Designing a minibinder against a putative pterin-4-alpha-carbinolamine dehydratase

The target is a putative pterin-4-alpha-carbinolamine dehydratase from Psychroserpens.

Target sequence: MGLLTDENIEKRLLRFPDWEHRNNTLYAEFEFDNFKDCFSAMSRIAFECEAQGHHPDWTNVYNMLKISLSTHDENGVTEKDFKLADAIEAIVEVEE

Starting binder: QEEELSAEQLKALEPILFPNGKIQFDKEALKKAIDTPEFQEMLKEVFGEKEGKVVHAILKLYVQ

Folding the sequences together gives this model.
């Protein structure tokens, strides 16, 4: 699956209200109650990244997690990015 | 026992803890949390009892 158009990205983002399209990435920020919960979520996300063979560019500061998803080979957003975003949403919701 | 946490197990965990060879966690926050019982229990929950101890040891070295 190749590069998605801006129109397709925006249509899909309607189902991902915590995510936005910026700088050729899908971007989201998640705030946890504390560092422990953030670390737990990041670790579980990392397991999923290994399983999918697709990884985010992300930053953790205390209880905040900032995530950018893109497909470097395509220099933009693809279906892989939305697939990972969906899994991240599921993990973050459980960790709460 | 903890010595069973071999170099092979460390290599299996490395891509999880250091994706793309980089640390992804706030080092100062980790320093404050790492020795708390709650953090150690969370590691066992996420990684399993045996692997959680390995992860804890790895992270302790990182924050030294």
């Amino acid at each position: 699956m190749g590069l998605l158009t801006d129109e397709n990205i925006e249509k899909r983002l309607l189902r991902f209200p915590d995510w936005e399209h910026r700088n050729n990435t899908l971007y989201a920020e998640f705030e946890f109650d504390n560092f422990k919960d953030c670390f737990s979520a990041m670790s579980r996300i990392a397991f999923e990244c290994e399983a999918q063979g697709h990884h985010p560019d992300w930053t953790n500061v205390y209880n905040m997690l900032k995530i950018s998803l893109s497909t470097h080979d395509e220099n933009g957003v693809t279906e892989k990015d939305f697939k990972l975003a969906d899994a991240i949403e599921a993990i973050v919701e459980v960790e709460e | 026992q903890e010595e069973e946490l071999s170099a092979e197990q460390l290599k299996a965990l490395e891509p999880i803890l250091f994706p793309n060879g980089k640390i992804q966690f706030d080092k100062e926050a980790l320093k404050k949390a790492i020795d708390t019982p709650e953090f150690q229990e969370m590691l066992k929950e996420v990684f399993g009892e045996k692997e959680g101890k390995v992860v804890h040891a790895i992270l302790k070295l990182y924050v030294q």

Every structure and binding outcome here comes from computation, not experiment.

1. Problem: Binder Phe47 rests on target Ser43 and Phe47, and binder Leu59 on target Phe39. What does Phe47→Leu + Leu59→Met do? Solution: The candidate ranks far worse, with no reliable bound arrangement, so the starting design stays. Losing the aromatic ring may matter, but either replacement could be responsible.

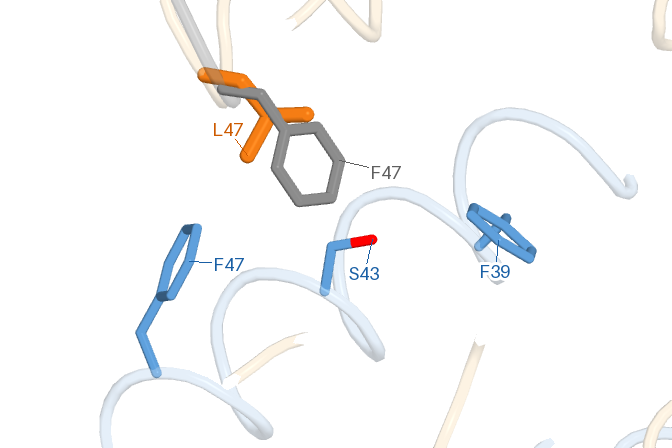
Binder Phe47→Leu beside target Phe39, Ser43 and Phe47, with the old side chain gray, the new one orange and target residues blue. Only one of the repeated predictions is pictured each time, with dashes for its possible hydrogen bonds; some don't hold up in repeat predictions, and the text doesn't count them.

2. Problem: Binder Pro15, in helix 1, has no consistent target partner, while loop residue Phe25 touches target Phe35, Phe39 and Met42. How does Pro15→Phe + Phe25→Leu fare? Solution: It is predicted to bind more tightly and becomes the best design so far. Phe15 reaches target His55, Pro56 and Trp58, and Leu25 keeps the old hydrophobic partners. Binder Ile16 also gains target Ser43, and binder Val46 gains target Phe47. The new ring plausibly extends the interface, though its effect is not isolated.

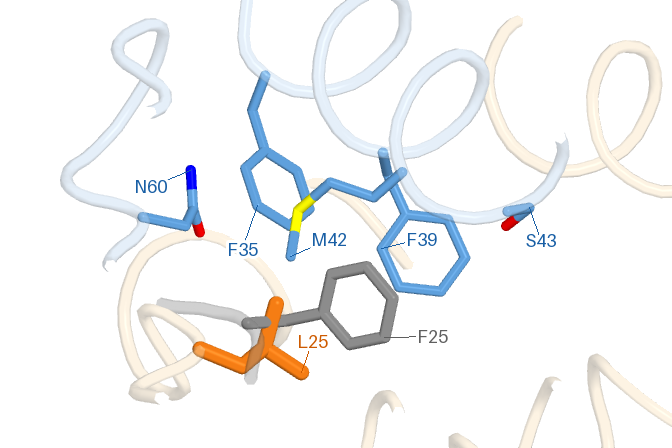
Binder Phe25→Leu beside target Phe35, Phe39 and Met42.

3. Problem: Binder loop residue Ile23 touches target Trp58, and binder Met42, in helix 3, meets target Lys36, Phe39 and Ser40. What follows from Ile23→Tyr + Met42→Tyr? Solution: The modelled interface deteriorates sharply. Tyr23 finds no stable partner, Tyr42 gives up target Phe39 while hydrogen bonding to target Asp37, and binder Val46 leaves target Ser40. The polar bond apparently cannot repay the lost packing.

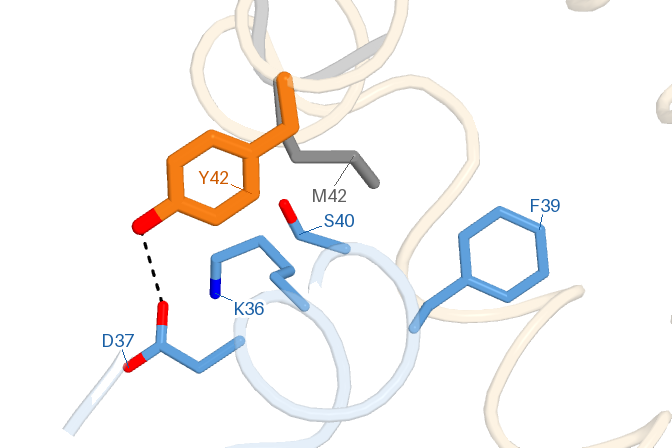
Binder Met42→Tyr beside target Lys36, Asp37, Phe39 and Ser40.

4. Problem: Binder Phe15 lies against target His55, Pro56 and Trp58, and binder Phe47 against target Ser43 and Phe47. What is the effect of Phe15→Ala + Phe47→Leu? Solution: Binding is predicted to weaken greatly. Ala15 only grazes target Glu50, and Leu47 retains just target Phe47. The smaller side chains probably leave bare the surface that the rings covered.

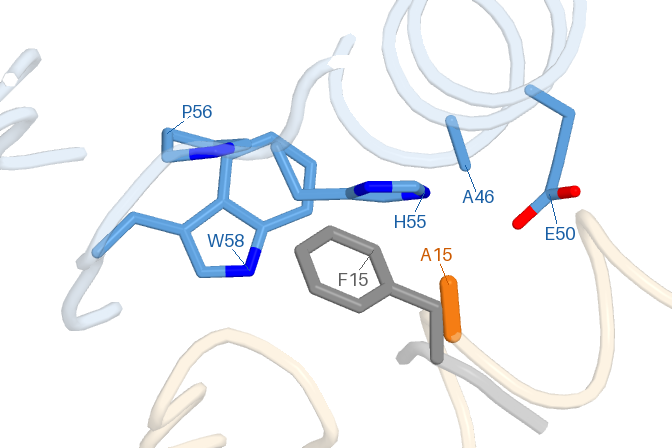
Binder Phe15→Ala beside target Glu50, His55, Pro56 and Trp58.

5. Problem: Binder loop residue Asp26 hydrogen bonds to target Asn60 and the Tyr62 backbone, and touches target Val61; binder Phe15 occupies the target's His55 patch. How does Phe15→Leu + Asp26→Ser compare? Solution: It ranks worse. Leu15 meets target Ala46, Cys49, His55 and Trp58, with a backbone hydrogen bond to the last, but loses Pro56. Ser26 keeps only a backbone hydrogen bond to target Asn60, a loss that may outweigh leucine's new contacts.

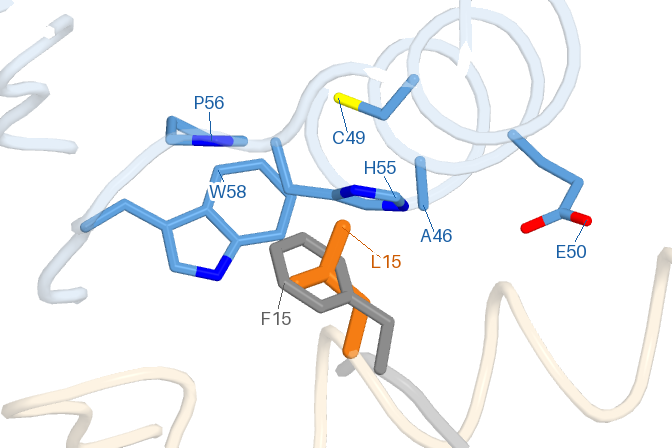
Binder Phe15→Leu beside target Ala46, Cys49, His55 and Trp58.

6. Problem: Binder Ala29, in helix 2, sits against target Phe35 and Tyr62, and binder Phe47 against target Ser43 and Phe47. What happens with Ala29→Leu + Phe47→Thr? Solution: The pair is predicted to be strongly deleterious, and the binder cannot be placed with confidence. Leucine might crowd its aromatic neighbors, or small, polar threonine might cover too little surface.

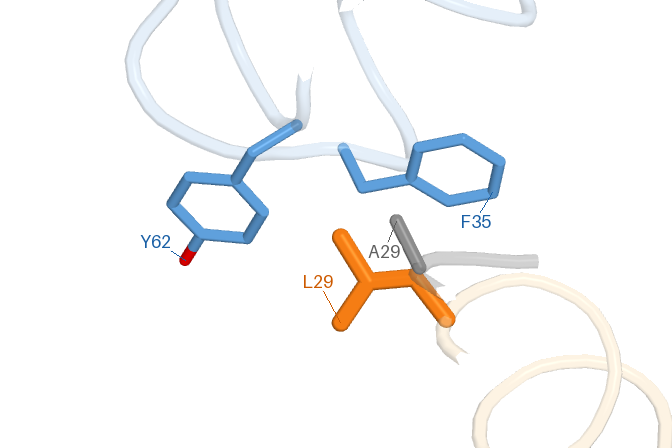
Binder Ala29→Leu beside target Phe35 and Tyr62.

7. Problem: Binder Ile23 contacts target Trp58, and binder Val46, in helix 3, contacts target Ser40, Arg44 and Phe47. Where does Ile23→Met + Val46→Phe rank? Solution: The candidate is predicted to bind more weakly. Met23 makes no lasting contact, and Phe46 exchanges target Ser40 for Ser43. Binder Phe47 loses that same serine and binder Leu43 loses target Phe39, suggesting that the added ring displaces its neighbors.

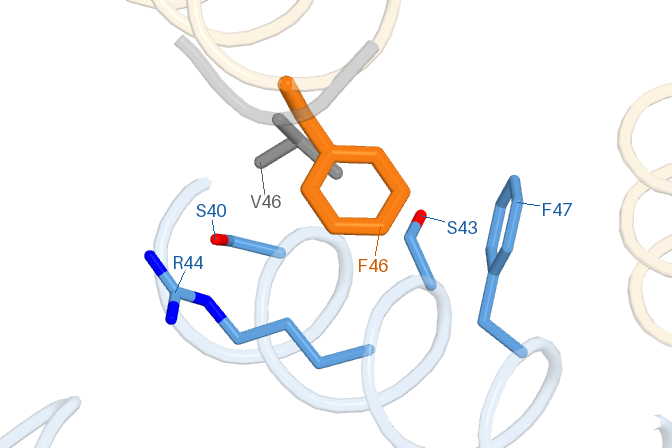
Binder Val46→Phe beside target Ser40, Ser43, Arg44 and Phe47.

8. Problem: Binder Asp26 hydrogen bonds to target Asn60 and Tyr62, while binder Glu45, in helix 3, only brushes target Arg44. What comes of Asp26→Leu + Glu45→Gln? Solution: It ranks far worse. Leu26 touches only target Phe35, and Gln45 has no regular partner. Binder Gln24 loses its backbone bond to target Asn60, and binder Leu25 leaves target Phe35 and Phe39. Leucine's side chain cannot accept a hydrogen bond, which may unsettle the whole loop.

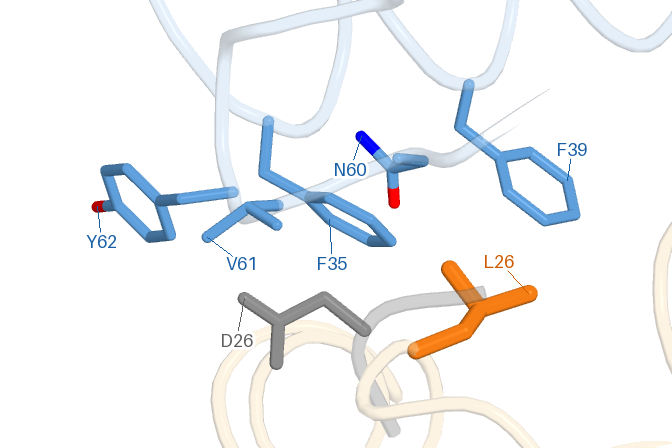
Binder Asp26→Leu beside target Phe35, Asn60, Val61 and Tyr62.

9. Problem: Binder Phe39, in helix 3, nestles against target Phe35, Lys36 and Phe39, and binder Asp26 lies along target Asn60 to Tyr62. What does Asp26→Asn + Phe39→Leu do? Solution: Predicted binding is much weaker, and no trustworthy complex emerges. Although both replacements are conservative, the charge, the ring or both may be needed.

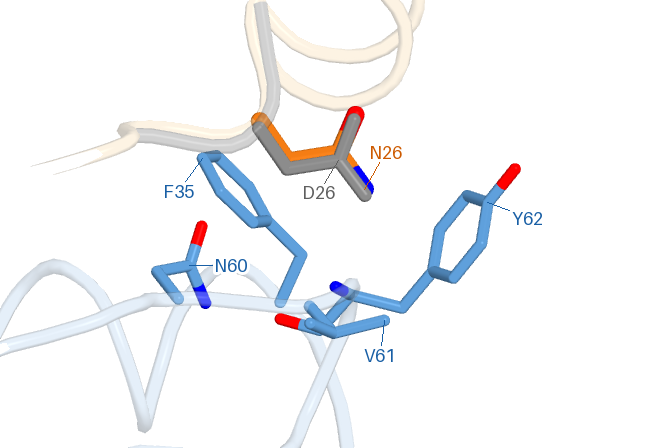
Binder Asp26→Asn beside target Asn60, Val61 and Tyr62.

10. Problem: Binder Phe39 and Leu59, the latter in helix 4, both touch target Phe39, and the former also meets target Phe35 and Lys36. How does Phe39→Lys + Leu59→Gln fare? Solution: This candidate ranks far worse, and its position on the target is uncertain. Charged and polar side chains are probably costly to bury against aromatic rings.

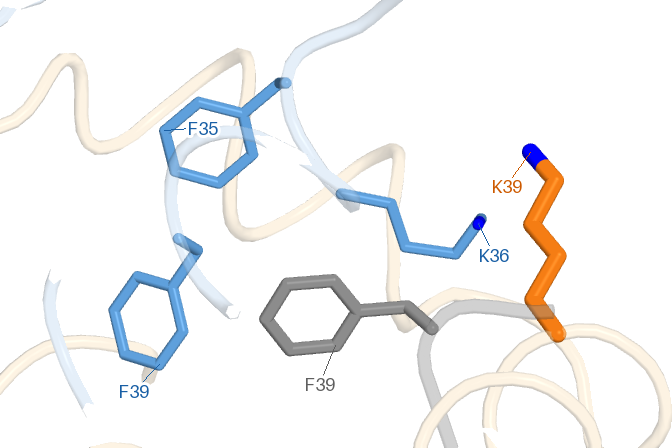
Binder Phe39→Lys, superimposed on the earlier design's pose, beside target Phe35, Lys36 and Phe39.

11. Problem: Binder Phe15 covers target His55, Pro56 and Trp58, and binder Ala29 adjoins target Phe35 and Tyr62. What results from Phe15→Ile + Ala29→Phe? Solution: The modelled interface deteriorates greatly. Ile15 reaches only target Ala46 and His55, and Phe29 finds no new partners. Binder Glu8 gains target Phe47, but binder Leu43 and Val46 lose packing. Less reach at one site and more bulk at the other may shift the binder.

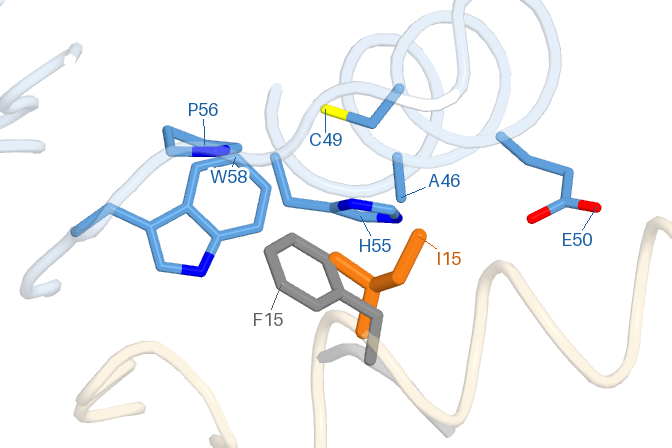
Binder Phe15→Ile beside target Ala46, His55, Pro56 and Trp58.

12. Problem: In the binder's loop, Ile23 touches target Trp58, and Gln24 pairs backbone to backbone with target Trp58 and Asn60. What is the effect of Ile23→Val + Gln24→Lys? Solution: The replacements are predicted to strengthen binding and are carried forward. The old contacts persist, Lys24 adds packing against target Thr59, and binder Lys22 gains a backbone bond with target Trp58. The loop seems to lie more snugly along the target's strand.

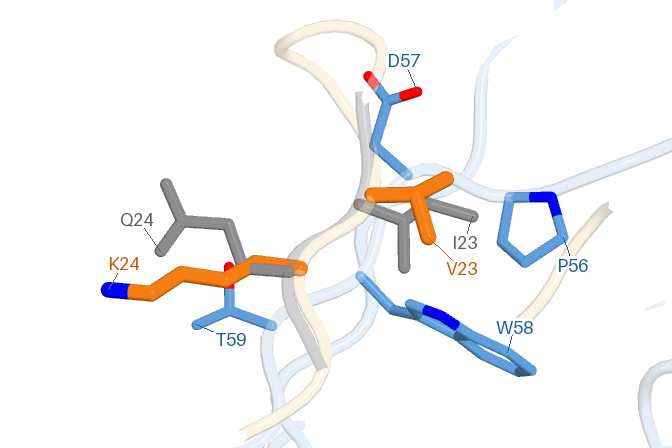
Binder Ile23→Val + Gln24→Lys beside target Pro56, Asp57, Trp58 and Thr59.

13. Problem: Binder Ala12, in helix 1, touches target Ala46 and Phe47; binder Lys22 touches target Asp57 and bonds to the Trp58 backbone. How does Ala12→Val + Lys22→Met compare? Solution: It ranks better and becomes the best design so far. Val12 keeps the same partners, while Met22 disengages. Binder Glu8, Lys24 and Leu25 gain packing on target Phe47, Trp58 and Asn60, respectively. However, binder Val23 leaves target Trp58, and Lys24 loses target Thr59 and its Trp58 backbone bond. Valine may fill its hydrophobic site more fully, but these mixed changes do not clearly explain the result.

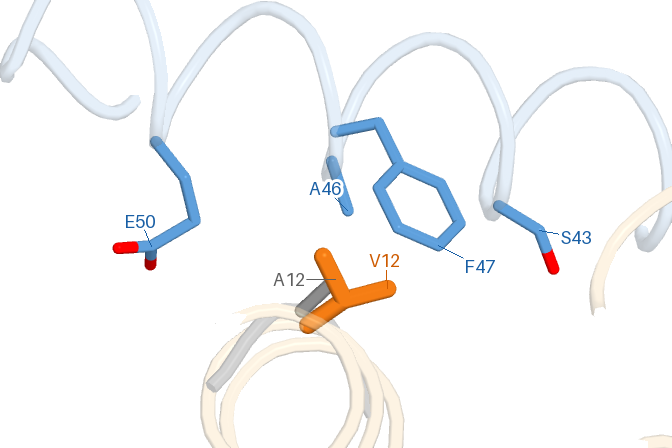
Binder Ala12→Val beside target Ser43, Ala46, Phe47 and Glu50.

14. Problem: In binder helix 1, Gln9 leans on target Phe47, and Phe15 on target His55, Pro56 and Trp58. What happens with Gln9→Met + Phe15→Ile? Solution: The candidate is predicted to bind far more weakly. Met9 has no persistent contact and Ile15 meets only target Ala46, although the binder's loop regains some contacts with target Asp57 and Trp58. Branched isoleucine again seems a poor substitute for a broad ring.

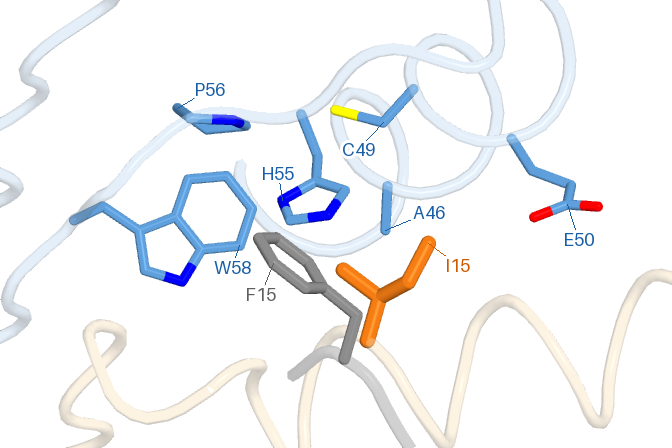
Binder Phe15→Ile beside target Ala46, Cys49, His55 and Trp58.

15. Problem: Binder loop residue Pro19 rests on target Trp58, and binder Phe39 on target Phe35, Lys36 and Phe39. What follows from Pro19→Leu + Phe39→Tyr? Solution: The pair is predicted to be highly deleterious, leaving no dependable model of the complex. Removing proline may loosen the loop, or the added hydroxyl may fit poorly in the hydrophobic cluster.

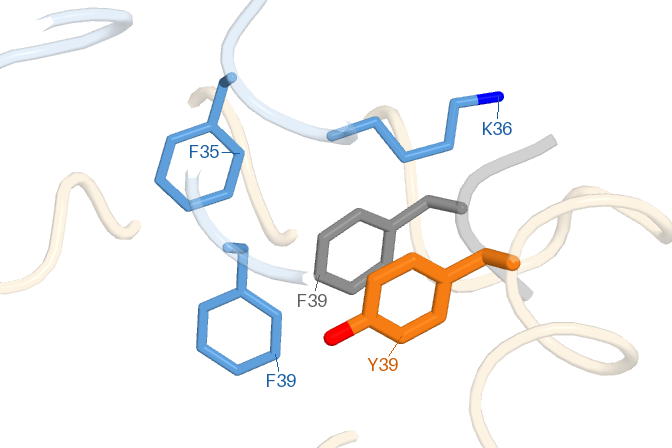
Binder Phe39→Tyr beside target Phe35, Lys36 and Phe39.

16. Problem: Binder Lys24 touches target Trp58 and pairs with the Asn60 backbone, while binder Leu30, in helix 2, touches target Phe35. Where does Lys24→Ala + Leu30→Val rank? Solution: It ranks worse than the best design so far. Both positions keep their partners, so the contacts do not explain the decline; shorter side chains may simply bury less surface.

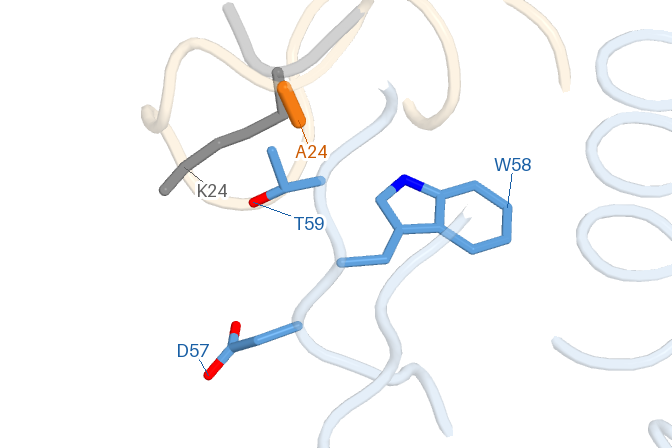
Binder Lys24→Ala beside target Asp57, Trp58 and Thr59.

17. Problem: Binder Leu25 meets target Phe35, Phe39, Met42 and Asn60, and binder Leu30 shares target Phe35. What does Leu25→Val + Leu30→Phe do? Solution: The modelled interface deteriorates severely. Val25 retains only target Phe35, and Phe30 adds target Phe39 as binder Leu43 loses it. Binder Asp26 and Val46 gain some packing, but valine is probably too short for its site, and the new ring may disturb its neighbors.

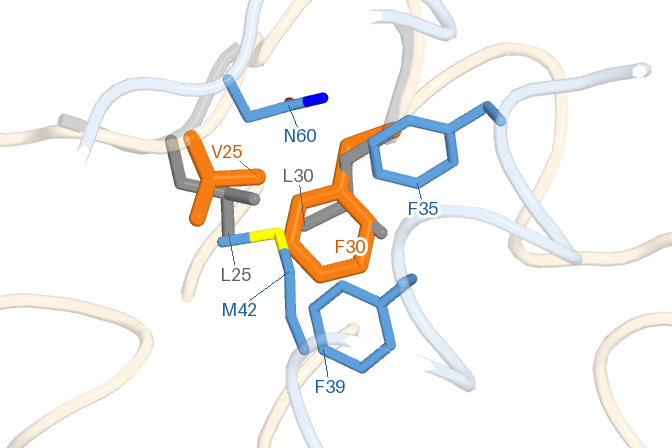
Binder Leu25→Val + Leu30→Phe beside target Phe35, Phe39, Met42 and Asn60.

Candidate 13 is the best overall and is predicted to bind far more tightly than the starting design. It carries Ala12→Val + Pro15→Phe + Lys22→Met + Ile23→Val + Gln24→Lys + Phe25→Leu.

Final binder: QEEELSAEQLKVLEFILFPNGMVKLDKEALKKAIDTPEFQEMLKEVFGEKEGKVVHAILKLYVQ

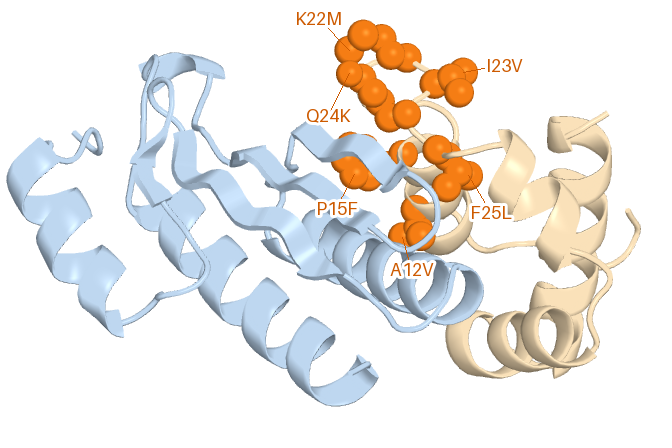
The final complex, with the target pale blue, the binder pale orange and side chains that differ from the start shown as orange spheres.

Because every candidate pairs replacements, preferences at single positions are inferences. The predictions favor hydrophobic cover for target Phe35 and Phe39, supplied by binder Leu25, Leu30 and Phe39, with a small Ala29 and support from Met42, Leu43 and Leu59. They favor phenylalanine at binder position 15, against target His55, Pro56 and Trp58, and binder Val12 and Phe47 around target Phe47. Along the target's strand, they favor a binder loop with Val23 and Lys24 that pairs its backbone with target Asn60, and an aspartate at 26 to accept a hydrogen bond from the target's Tyr62 backbone.

The predictions disfavor smaller side chains at binder positions 15, 39 and 47, polar groups in the hydrophobic cluster, replacing Asp26, and shortening Leu25. They also disfavor extra bulk at binder positions 23, 29, 30 and 46, where larger residues appear only in candidates that rank worse.